Q: A tyrosine sits among aliphatic and acidic side chains on a helix of the target, a hemerythrin-like metal-binding protein from Desulfovibrionaceae.

The target's sequence: MNSQTHSALIWTPELSVHMEYLDNQHRSILRLIDTWWNKLNSGKFNATKENLAKIFSFLNRFTQQHLELEERVLDILEDHFDYSTETVAGHKMRHQVFRDDIMGHFHQDIMLRARSGDNGMDQLRPIAKWWVSHIKTEDRGYADVLAALTPERREDLYVHLIDSLLNRPIVIVGYKQFIKALRQTS

The starting 67-residue minibinder: MPLSPEQREEQDREEAKRKRKRPAVRVYLRAEKRLSGFLADPDDDDDEEEQRLTDEFEAAFAAFRAV

How do they meet?

A: The binder's first helix lies against that tyrosine, Y158, and target Y21, while its second covers target I162. All structures and outcomes here are computed, so experiments might show different effects on binding.

Q: What do L29E in the binder's first helix and P42E in its loop do?

A: This variant is expected to be a stronger binder and becomes the working design. E29 keeps leucine's contact with target Y158 and adds a salt bridge to target R154, while residue 42 moves from target I179 to K176. Either change could be responsible.

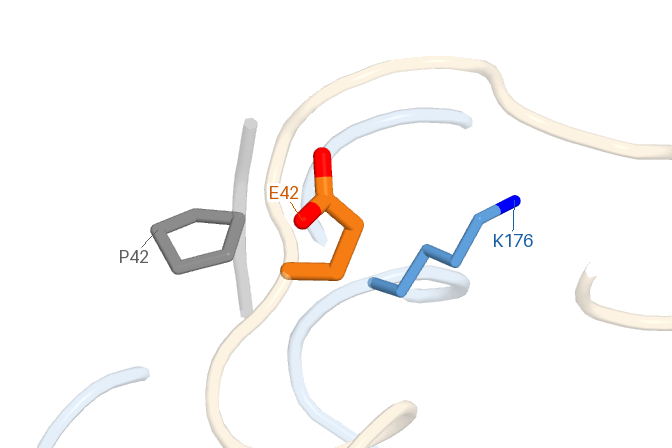
P42E beside target K176, with the old side chain gray, the new orange and target residues blue. Dashes in these pictures mark polar contacts in a single prediction; the description keeps to bonds found in a majority of the models.

Q: And E32Q with F38W, both in the first helix?

A: A weaker binder is expected. Both positions keep their partners, but binder D47 and E50 lose salt bridges to target K176, a possible indirect cost.

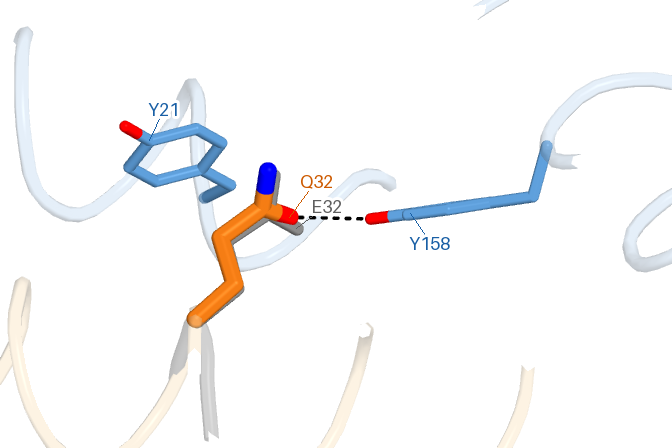
E32Q with target Y21 and Y158.

Q: What about E32A with F61K in the second helix?

A: That is expected to be a far weaker binder. A32 still touches target Y21 but cannot hydrogen-bond to target Y158. K61 only grazes the surface, where phenylalanine nestles against target I162, L165 and N167 through P169.

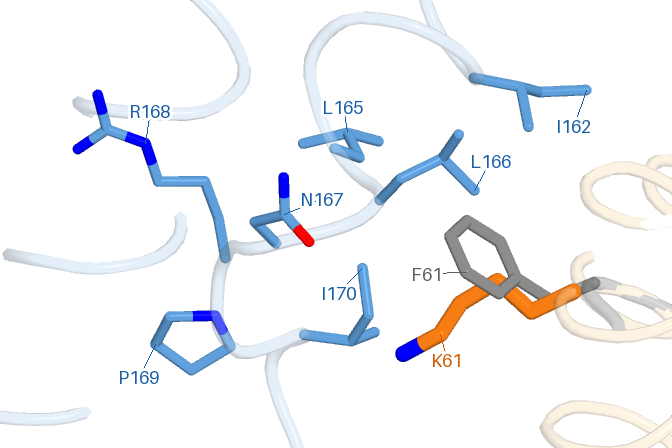
F61K with target I162 and L165 through I170.

Q: How do E29W and S36D in the first helix fare?

A: They are expected to give a much weaker binder. W29 forfeits the bridge to target R154, and D36 loses serine's hydrogen bond to target N24 and most contact with target Y21. That spot may suit a small, neutral side chain.

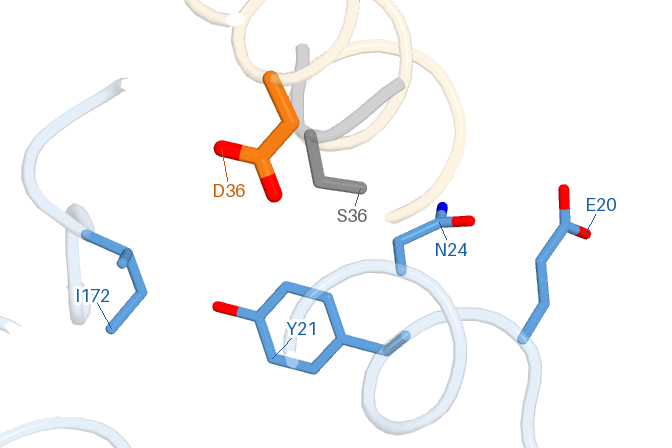
S36D with target E20, Y21, N24 and I172.

Q: And E32I with F61K?

A: A stronger binder is expected, and both changes carry forward. I32 rests on target Y21 without glutamate's hydrogen bond, and K61 trades phenylalanine's contacts for target L166. Only residue 32 differs from the E32A variant, so isoleucine outdoes alanine here, perhaps by filling more space beside the ring.

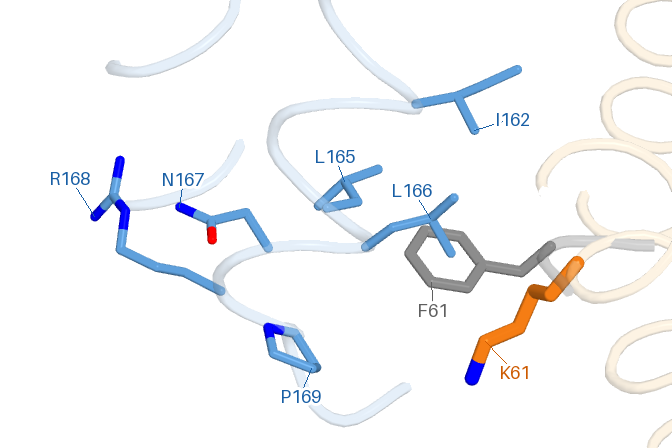
F61K with target I162 and L165 through P169.

Q: What follows from E29N and I32Q?

A: The variant is expected to be a weaker binder. N29 hydrogen-bonds to target Y21 but gives up the bridge to target R154. Q32 still meets Y21, though its polar amide may suit that surface less than isoleucine does.

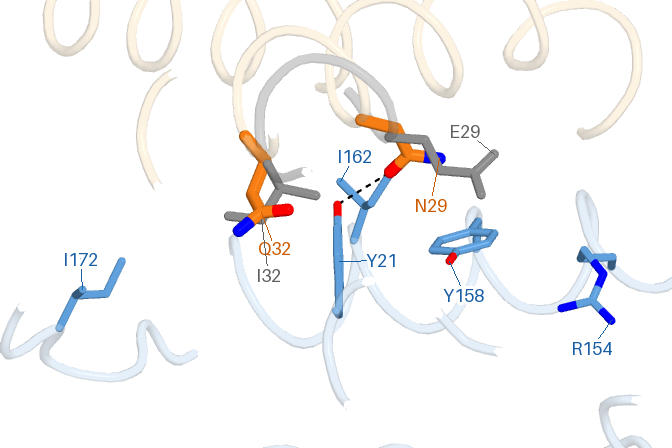
E29N and I32Q with target Y21, R154 and Y158.

Q: Suppose I32Q comes with F38W?

A: This too is expected to be a weaker binder. The two positions retain target Y21 and K176 respectively, but binder E29 loses its bridge and binder K33 its backbone hydrogen bond to target N24. Neither change is isolated.

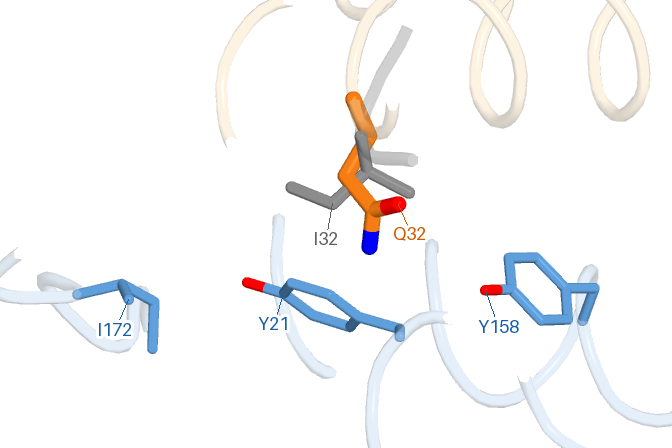
I32Q with target Y21, Y158 and I172.

Q: What about R26M and L39F, along the first helix?

A: Expect a weaker binder. M26 loses the bridge to target E155. Leucine at 39 makes backbone hydrogen bonds with target Y175 and K176, whereas phenylalanine only touches target G174, suggesting that the ring displaces the backbone.

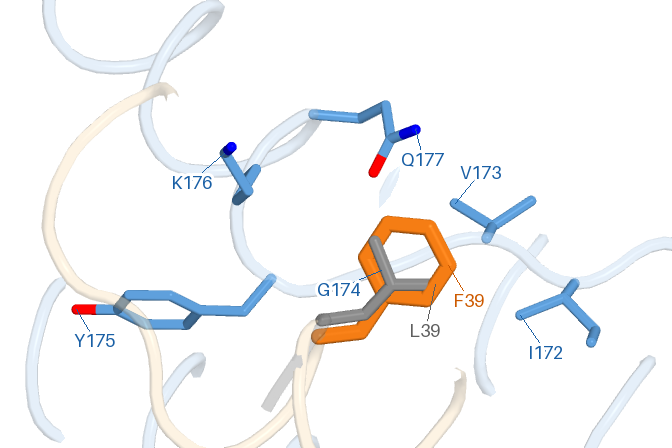
L39F with target I172 through Q177.

Q: And K17R in the first helix with E42P?

A: This is expected to be a stronger binder and becomes the working design. R17 keeps lysine's bridge to target D163, though not its contact with target V159. The restored proline settles against target R31, which glutamate only brushes, and may stiffen the loop. Either change could supply the gain.

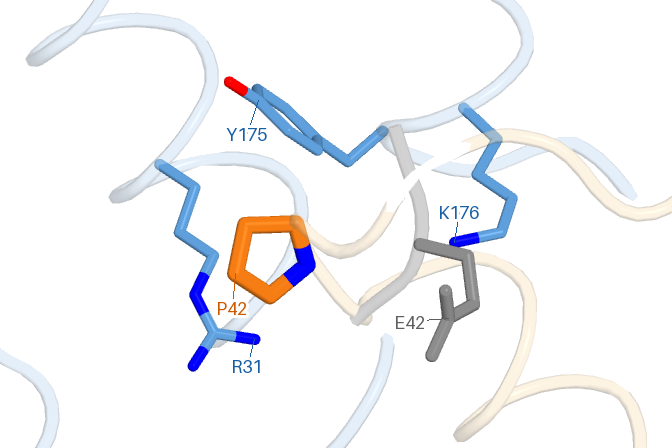
E42P with target R31, Y175 and K176.

Q: How about E29N with G37N, also in the first helix?

A: The expectation is a weaker binder. N29 stays on target Y158 and escapes the like charge of target E20, while residue 37 still skims target N24. These contacts don't explain the decline, though binder K33 and S36 lose contacts with N24.

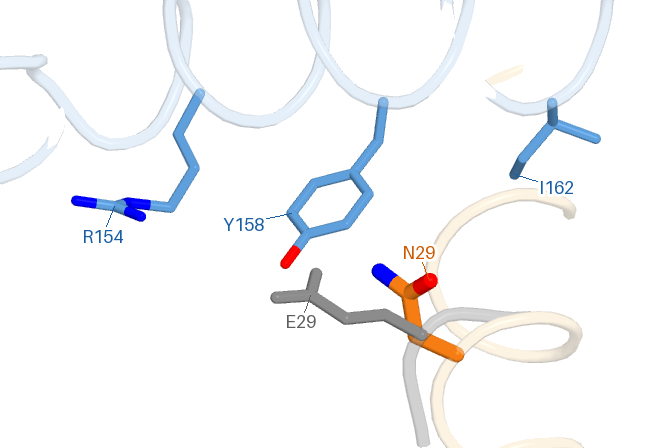
E29N with target R154, Y158 and I162.

Q: What do R18V and R22G do in that helix?

A: Predicted binding is about the same, so the working design stays. V18 still touches target D156 and V159, while G22 hardly reaches the target. The arginines' bridges to target E155 and D156 vanish, suggesting that they add little overall.

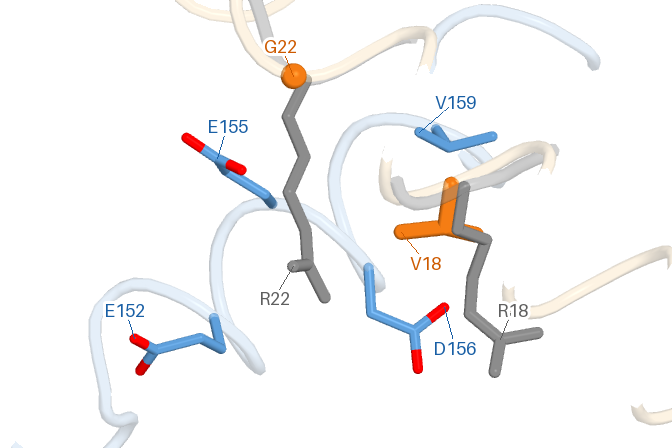
R18V and R22G with target E152, E155, D156 and V159.

Q: And R17Q with I32F?

A: A far weaker binder is expected. Q17 loses the bridge to target D163. F32 touches target Y21 and I172 as isoleucine does, so the lost charge, the ring's bulk or both may be responsible.

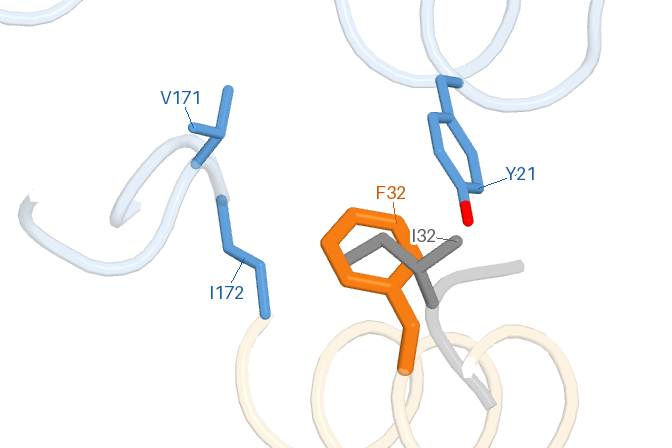
I32F with target Y21, V171 and I172.

Q: What happens with R18E and R26V?

A: They are expected to make a weaker binder. E18 hydrogen-bonds to target H160 but faces target D156 with a like charge in place of a bridge. V26 loses the bridge to target E155, as methionine does.

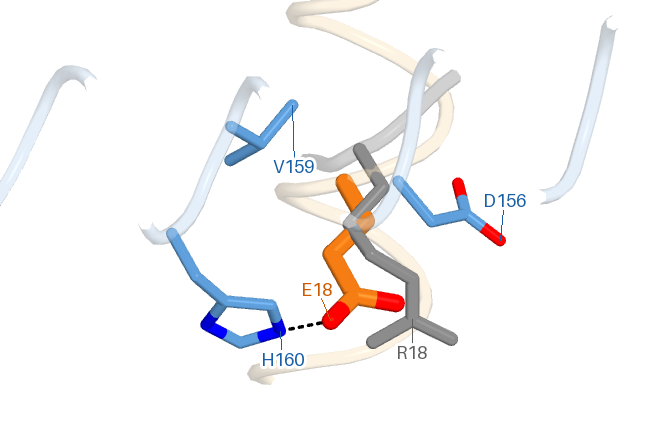
R18E with target D156, V159 and H160.

Q: And E29R with L35S, further along the same helix?

A: That variant is expected to be a weaker binder. R29 keeps target Y158 but brings positive charge beside target R154, and the small, polar S35 loses leucine's hydrophobic contact with target I172.

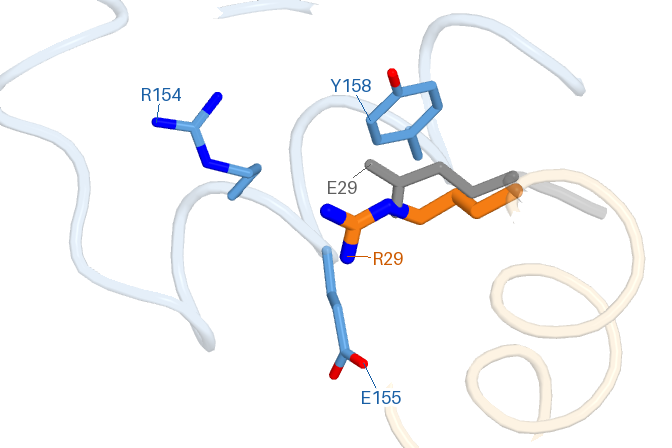
E29R with target R154, E155 and Y158.

Q: What about V25M, with A40W at the first helix's end?

A: A much weaker binder is expected. M25 adds target I162 to valine's contacts. W40 stays on target S28 but loses the backbone hydrogen bond to target R31. The added bulk may shift the helix.

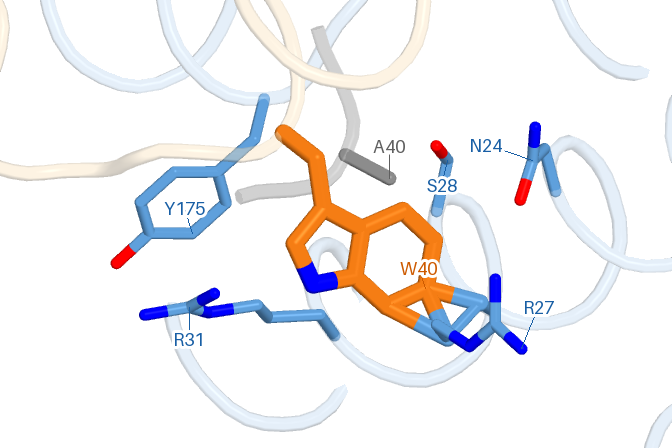
A40W with target N24, R27, S28, R31 and Y175.

Q: Which design comes out best overall?

A: The one carrying K17R, L29E, E32I and F61K, with P42 restored. It is expected to be a far stronger binder than the start, and its interface is predicted with confidence.

Its sequence: MPLSPEQREEQDREEARRKRKRPAVRVYERAIKRLSGFLADPDDDDDEEEQRLTDEFEAAKAAFRAV

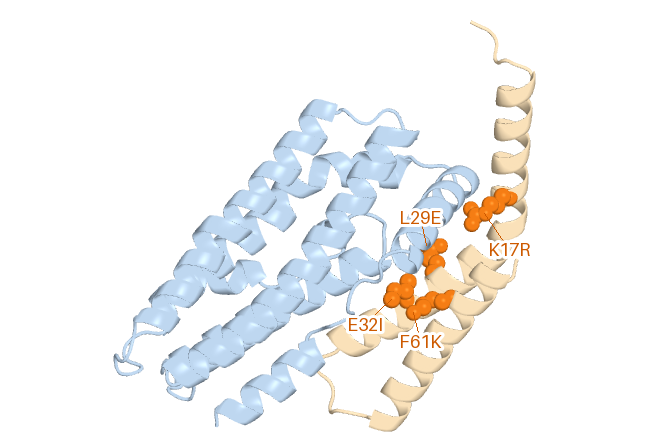
The final complex, with the target pale blue, the binder pale orange and side chains that differ from the start as orange spheres.

Q: What does this target want from a binder?

A: The predictions favor a hydrophobic middle of moderate bulk: binder V25 on target Y158, I32 on target Y21, and L35 and L39 on target I172, with L39's backbone bonded to target Y175 and K176. Around it, they favor arginines at binder 17 and 26 facing target D163 and E155, glutamate at 29, and small residues at 36 and 40. Binder R18 and R22 appear replaceable, and 61 tolerates lysine alongside I32.

Since changes come in pairs, the cautions are inferences: avoid acids at binder 18 and 36, alanine or glutamine at 32, and aromatic rings at 29, 32, 39 and 40.